Antibody Fv design against a Streptomyces DUF3846 protein

The target was a DUF3846 domain-containing protein from Streptomyces, possibly a single domain of the full protein. Its sequence was: MSFDIFVCRFENGEPAALDMSAAHEVLGPHVVARDPETNFLLVRTAEREEAGVYFNNPTGITFNRFGGDGIMDLLAVLLRRLDAVLVVPGGPTVIQRDEDQELLPAALRDEWPVVVARTGAEIDRAIRAS

The site was a largely hydrophobic group of strands, bordered by loops and helices. The binder was an antibody Fv, numbered here sequentially along each chain. The starting design was: VH: QVQLVQSGAEVKKPGASVKVSCKASGYTFTLYPIHWVRQAPGQGLEWVGWIHIALDLTFYAQKFRGRVTMTRDTSISTAYMELSRLRSDDTAVYYCARSPQDSRDGSEPFDPWGRGTLVTVSS VL: QAVLTQPPSVSGAPGQRVTISCTGSSSNIGDGYFVHWYQQLPGTAPKLLIYENNKRASGVPDRFSGSKSGTSASLAITGLQAEDEADYYCQSKDSRTSSDVFGGGTQLTVL

Backbone model:
Amino acid sequence: MSFDIFVCRFENGEPAALDMSAAHEVLGPHVVARDPETNFLLVRTAEREEAGVYFNNPTGITFNRFGGDGIMDLLAVLLRRLDAVLVVPGGPTVIQRDEDQELLPAALRDEWPVVVARTGAEIDRAIRAS
Amino acid sequence: QVQLVQSGAEVKKPGASVKVSCKASGYTFTLYPIHWVRQAPGQGLEWVGWIHIALDLTFYAQKFRGRVTMTRDTSISTAYMELSRLRSDDTAVYYCARSPQDSRDGSEPFDPWGRGTLVTVSS
Amino acid sequence: QAVLTQPPSVSGAPGQRVTISCTGSSSNIGDGYFVHWYQQLPGTAPKLLIYENNKRASGVPDRFSGSKSGTSASLAITGLQAEDEADYYCQSKDSRTSSDVFGGGTQLTVL
């Protein structure tokens, strides 16, 4: 995909810190290159699918140049482990539970579709459907 | 009447920091990212980075990582860019600009732009 | 050392046609990213001129047009007028760095 997607977490409608130690535990087995100057990891699955991953700040992780079922499965694990949502430009915002909608900023909740998806296949479908 | 109103010119010494503000009006501030772009005298445009307002998510060009911080205050619809450890070659006009969030190709136009803030770094 | 390459200057007489090139690579324009163009009049902020390769921003006359092919883009100005004298910048995104990138700029002189 030529657009970026964002792993984010919210509390009471405000951005909240991600557990970056847990993020590195999930991604670490798949890292094939890194650039510490840009806080960048290149991850690759056994099927040789790839994504660029940027650690921009304590509240968000950016996925860049991503694709493939294995990357979507890895993303699903990451979202669950971080208790996070996925923000796709122009929508949807992907949440893990219906009640998580109440945690979102009004702008995301009111202006973009919100979709519940938990598996890599469901997340991929949600991204493609919009 | 979408507008971005920037703070006034700054004169700084090398080693200091500067914080430029960009107040938005005429649209829902949280829906659109703010980009920062600088232009040294007689030079071209150079992208510094962006902030997604709703997400409080930032991305900085590699050249500025470790020296730039972008923040926002949604209660007053204002974005900020702070640049630290200033050098004389940081002398430039610093622009804020809005981008839409609705493009799936990942390359967004900037519209509108603020009028710019001149930051002069001299000893 | 701009990521996108533009000629430093171009010139034309009133009524003539000029073009301004914007040359990128497979990681930006060639990776399918849109190209946008800005006009910067002396002493002013840049103003969006062309977006999404070939769409004119509001109020931009139809003598301005844009195109994209392969790893390059082009801005064309027909019926050149004195008020077109400005600097012109192309902009896109680079997938390797996930960053917005500008051309070095082109100074248009109307003779």

All structures and outcomes described here were computed, not measured. Each variant was made from the reference, meaning the best design up to that point, and compared with it.

The first variant had lysine in place of heavy-chain Leu57, in CDR-H2, and its predicted hold on the target was far weaker. The leucine had rested against target Phe6, Asn56 and Gly60. No reliable pose emerged with lysine, so its contacts were unknown, but a charge probably suited the surface around Phe6 poorly.

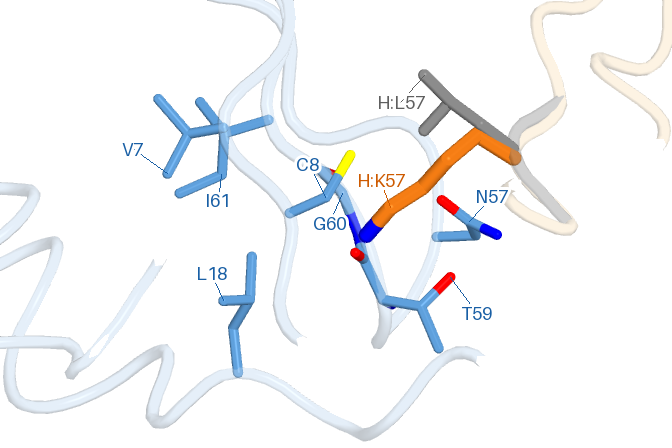
Lysine (orange) in place of heavy-chain Leu57 (gray), overlaid on the earlier pose, with target residues including Cys8, Asn57 and Gly60 in blue. The close-ups each come from a single predicted structure, whose polar contacts are dashed; the description keeps to bonds found in a majority of the models.

Threonine in place of heavy-chain Leu57, set against the reference, was predicted to bind far more weakly. This variant could not be placed with confidence either. Threonine is uncharged but smaller and more polar than leucine, which suggested that the position needed hydrophobic bulk as well as neutrality.

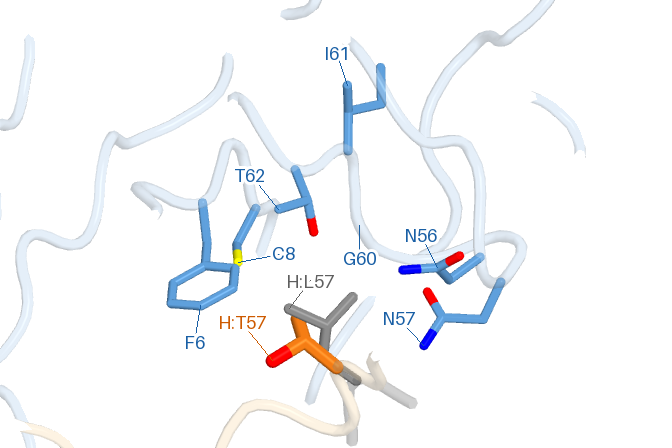
Threonine in place of heavy-chain Leu57, near target Phe6, Asn56 and Gly60.

With phenylalanine in place of heavy-chain Asp56 and lysine in place of heavy-chain Leu57, modelled binding moved sharply downward. Asp56 had touched target Pro15 and made backbone hydrogen bonds to target Asn57 and Thr59. Again there was no dependable pose. Lysine alone had already caused a large drop, so the phenylalanine could only be said not to rescue it.

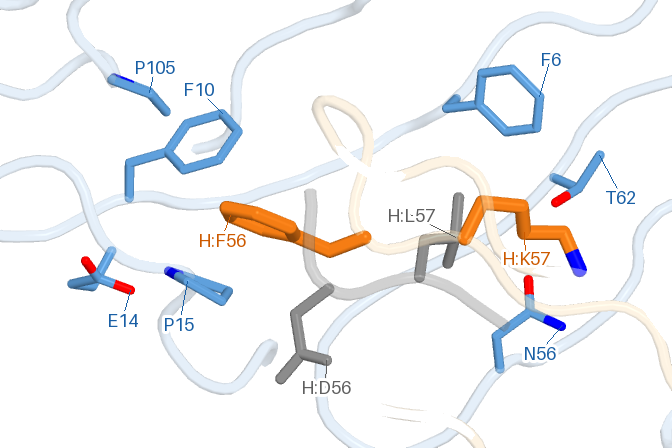
Phenylalanine and lysine in place of heavy-chain Asp56 and Leu57, near target Phe6, Phe10 and Pro15.

Asparagine in place of heavy-chain Leu31, in CDR-H1, made predicted binding weaker. The leucine had lain against Ala107 and Glu111 in a helical part of the target. Asparagine gave up that packing for a hydrogen bond to Glu111, and heavy-chain Leu57 lost touch with target Asn56. The new bond, competing with water, probably did not repay the lost nonpolar contact.

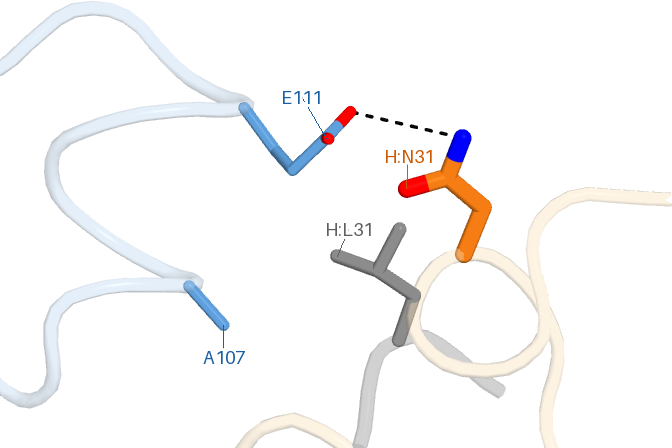
Asparagine in place of heavy-chain Leu31, beside target Ala107 and Glu111.

The variant with asparagine in place of light-chain Ser98, in CDR-L3, far outperformed the reference in predicted binding. Serine had hydrogen-bonded to target Asp4 and leaned on Tyr54. Asparagine kept the Tyr54 contact and bonded to target Asn64 instead, plausibly because its amide reached farther.

Elsewhere, heavy-chain Leu31, His52 and Ala54 gained contacts with target Trp112, Phe6 and Leu108 respectively, while heavy-chain Asp56 and Gln62 lost some of theirs. The benefit may therefore have included a wider resettling of the interface. This variant became the reference.

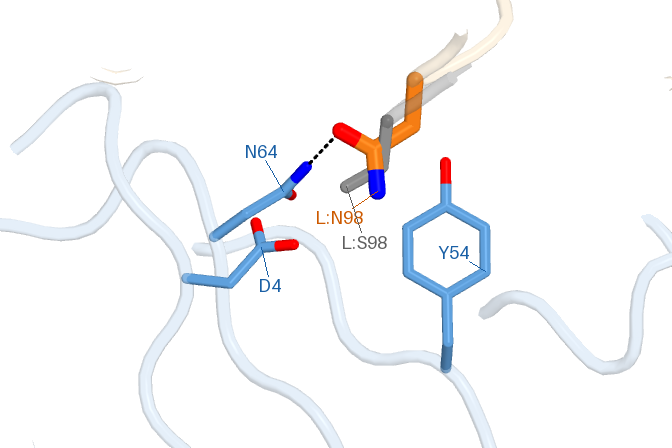
Asparagine in place of light-chain Ser98, with target Asp4, Tyr54 and Asn64.

After tryptophan was put in place of heavy-chain Gln101, in CDR-H3, computed binding improved. Glutamine had touched target Trp112 and shared a backbone-to-backbone hydrogen bond with Gly90. Tryptophan preserved both and spread across target Phe6, Val87, Val88 and Pro89. Its broad ring appeared to fill a hydrophobic patch that glutamine had left mostly unused. The mutation was carried forward alongside light-chain Asn98.

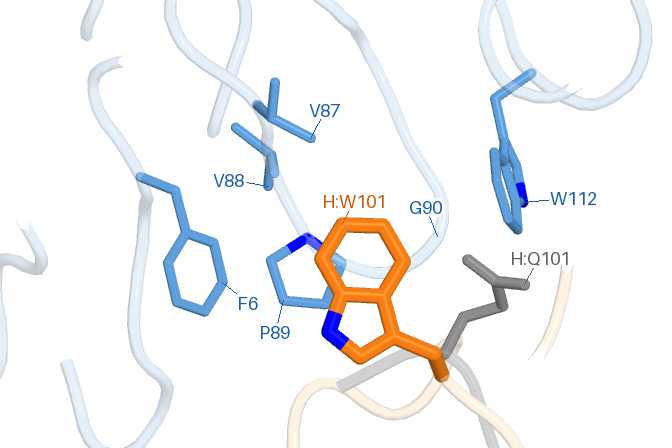
Tryptophan in place of heavy-chain Gln101, among target Phe6, Val87, Pro89 and Trp112.

In the variant with lysine in place of heavy-chain Phe59 and tryptophan in place of heavy-chain Arg104, the predicted hold on the target was far weaker. Phe59, in CDR-H2, had packed against target Tyr54, which lysine only grazed. Arg104, in CDR-H3, had touched target Phe3 and hydrogen-bonded to Ser2 and the backbone of Pro89, Gly91 and Ile127. Tryptophan lost those bonds and lay against target Met1 and Phe3. Either mutation could have contributed, and neither was tried alone.

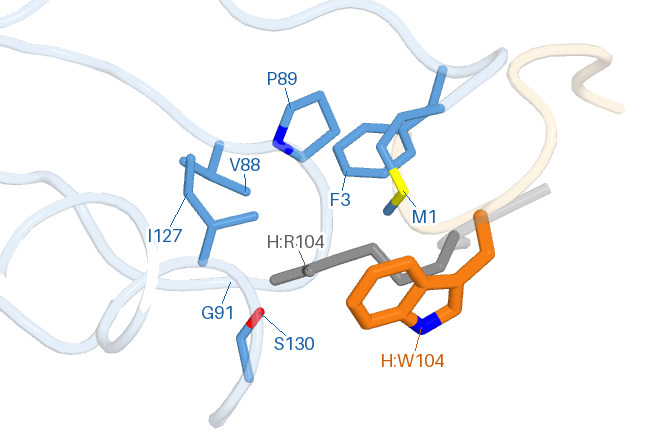
Tryptophan in place of heavy-chain Arg104, with target Met1, Phe3, Pro89 and Ile127.

Leucine in place of heavy-chain Trp101 gave weaker predicted binding than the reference. The backbone bond to target Gly90 survived, but packing shrank to Pro89 alone, leaving Phe6, Val87, Val88 and Trp112 out of reach. Hydrophobicity was apparently not enough here without the span of an aromatic ring.

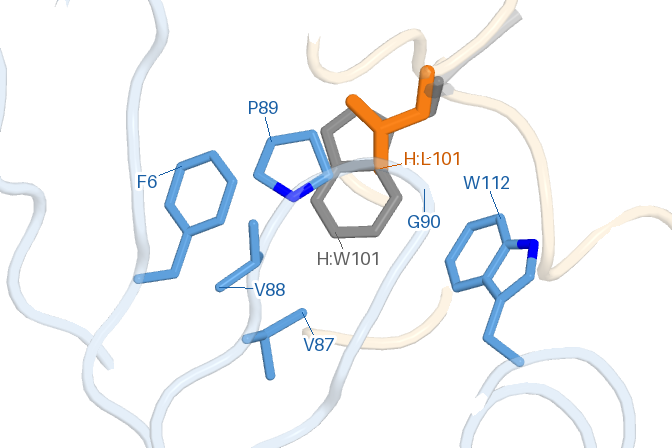
Leucine in place of heavy-chain Trp101, with target Phe6, Pro89, Gly90 and Trp112.

With isoleucine in place of heavy-chain Leu57 and phenylalanine in place of heavy-chain Trp101, modelled binding moved upward. Isoleucine stayed on target Phe6 and Gly60 but no longer touched Asn57. Phenylalanine kept all of tryptophan's partners except Val88, and heavy-chain Leu55 gained a backbone hydrogen bond to target Thr59.

These contacts did not clearly explain the gain, and neither mutation could be credited separately. Isoleucine is branched like threonine, however, so branching alone was unlikely to explain threonine's result. Both mutations entered the reference.

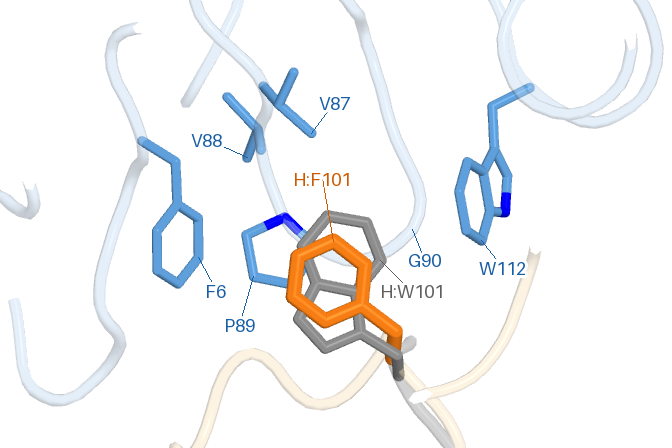
Phenylalanine in place of heavy-chain Trp101, among target Phe6, Val87, Pro89 and Trp112.

Leucine in place of heavy-chain Arg104 made essentially no difference to predicted binding. The arginine's hydrogen bonds disappeared, and leucine merely brushed target Ser2. Its neighbours may have compensated, as heavy-chain Ser103 met target Phe3 and heavy-chain Gly106 formed a backbone bond with Ser2. Arg104 was retained but appeared dispensable. The earlier paired drop thus more likely came from lysine at position 59, the bulk of tryptophan at 104, or both.

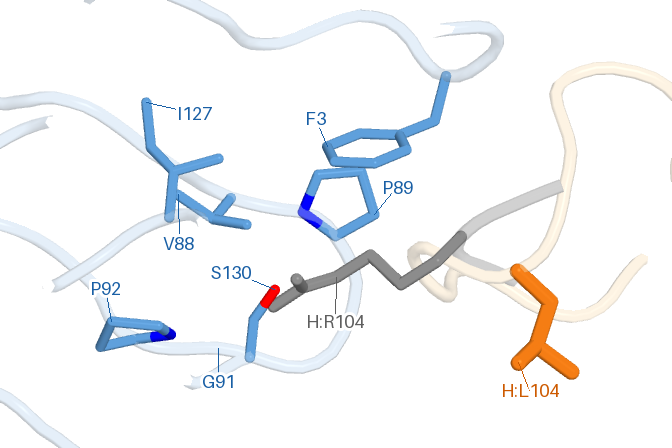
Leucine in place of heavy-chain Arg104, with target Phe3, Pro89, Gly91 and Ile127.

The variant with tyrosine in place of heavy-chain Leu55, in CDR-H2, was predicted to underperform the reference. Leucine had nestled among target Phe6, Cys8, Phe10 and Val87. Tyrosine reached target Leu108 and hydrogen-bonded to Thr93, but lost Phe6 and the backbone bond to Thr59. Heavy-chain Ile57 also parted from target Gly60, and heavy-chain Thr58 from target Asn57, suggesting that the larger ring displaced the loop.

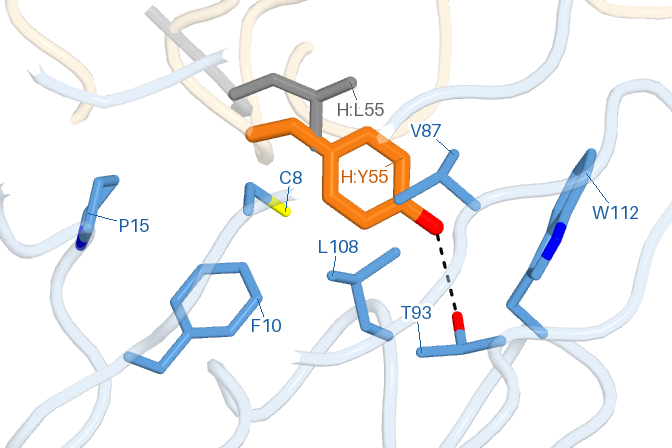
Tyrosine in place of heavy-chain Leu55, with target Cys8, Phe10, Val87, Thr93 and Leu108.

After aspartate was put in place of light-chain Asn53, in CDR-L2, computed binding was about unchanged. Neither side chain made a lasting contact with the target, so the added charge presumably had little to act on. The mutation was not kept.

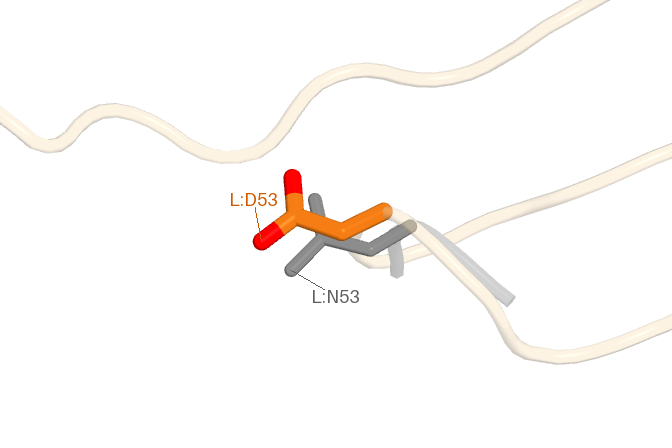
Aspartate in place of light-chain Asn53, with no target residue near enough to show.

In the variant with glutamate in place of heavy-chain Asp56 and leucine in place of light-chain Tyr33, the predicted hold was much the same. Glutamate only skimmed target Pro15, Asn57 and Thr59, whereas aspartate had packed against Pro15 and bonded to Thr59. In CDR-L1, leucine lost tyrosine's hydrogen bond to the backbone of target Ser2. Heavy-chain Arg104 also shed contacts, but heavy-chain Ser103 and Gly106 again engaged target Phe3 and Ser2, perhaps offsetting the losses. The reference stood.

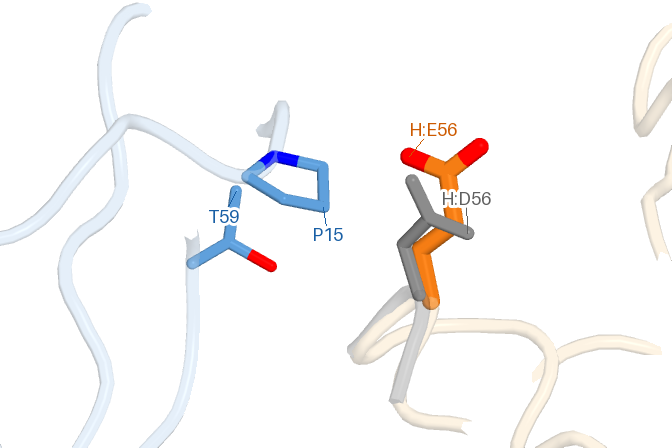
Glutamate in place of heavy-chain Asp56, beside target Pro15 and Thr59.

Asparagine in place of heavy-chain Asp102, in CDR-H3, was predicted to be roughly equivalent to the reference. Both residues made only glancing contact with target Pro89 and Gly90, so the charge probably contributed little. The mutation was not adopted.

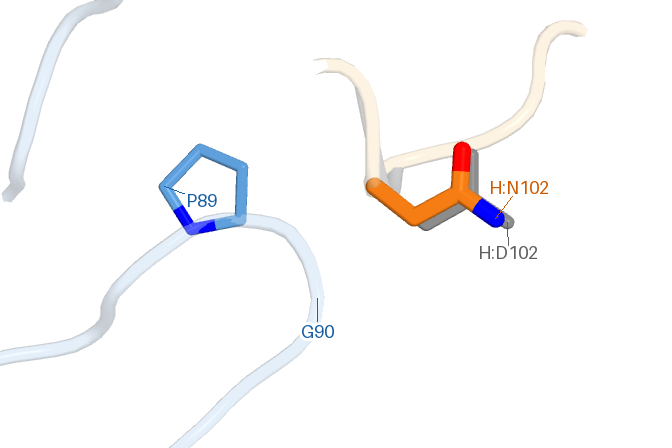
Asparagine in place of heavy-chain Asp102, beside target Pro89 and Gly90.

The best design overall carried isoleucine in place of heavy-chain Leu57, phenylalanine in place of heavy-chain Gln101 and asparagine in place of light-chain Ser98. It had a confidently modelled interface and was predicted to bind far better than the start. Its sequence was: VH: QVQLVQSGAEVKKPGASVKVSCKASGYTFTLYPIHWVRQAPGQGLEWVGWIHIALDITFYAQKFRGRVTMTRDTSISTAYMELSRLRSDDTAVYYCARSPFDSRDGSEPFDPWGRGTLVTVSS VL: QAVLTQPPSVSGAPGQRVTISCTGSSSNIGDGYFVHWYQQLPGTAPKLLIYENNKRASGVPDRFSGSKSGTSASLAITGLQAEDEADYYCQSKDSRTNSDVFGGGTQLTVL

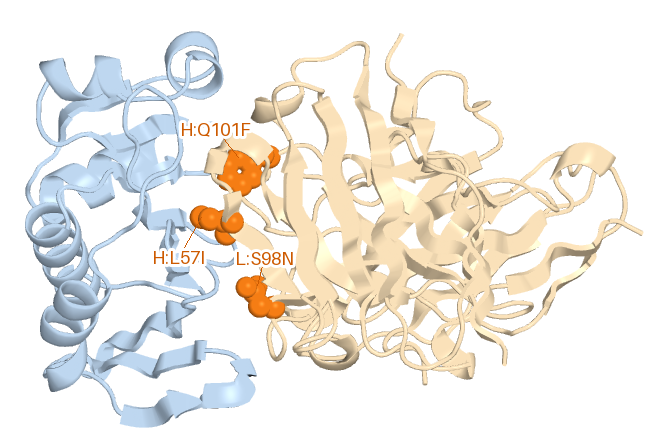
The final complex, with the target in pale blue, the binder in pale orange and the side chains that differ from the start as orange spheres.

Overall, the predictions favored well-fitted nonpolar side chains around target Phe6 and Val87. That meant an aromatic ring at heavy-chain 101 reaching target Trp112, isoleucine or leucine at heavy-chain 57, and leucine at heavy-chain 55. Around this core they favored leucine at heavy-chain 31 and asparagine at light-chain 98, which in the final design lay against target Tyr54 and hydrogen-bonded to Asp4 and Asn64. Heavy-chain Phe59, also on Tyr54, seemed worth preserving, although its role was never isolated.

The predictions disfavored lysine or threonine at heavy-chain 57, asparagine at 31, tyrosine at 55, leucine at 101, and lysine at 59 combined with tryptophan at 104. Charge changes at heavy-chain 102 and light-chain 53 offered no predicted gain, and new hydrogen bonds at heavy-chain 31 and 55 did not appear to make up for disturbed hydrophobic packing.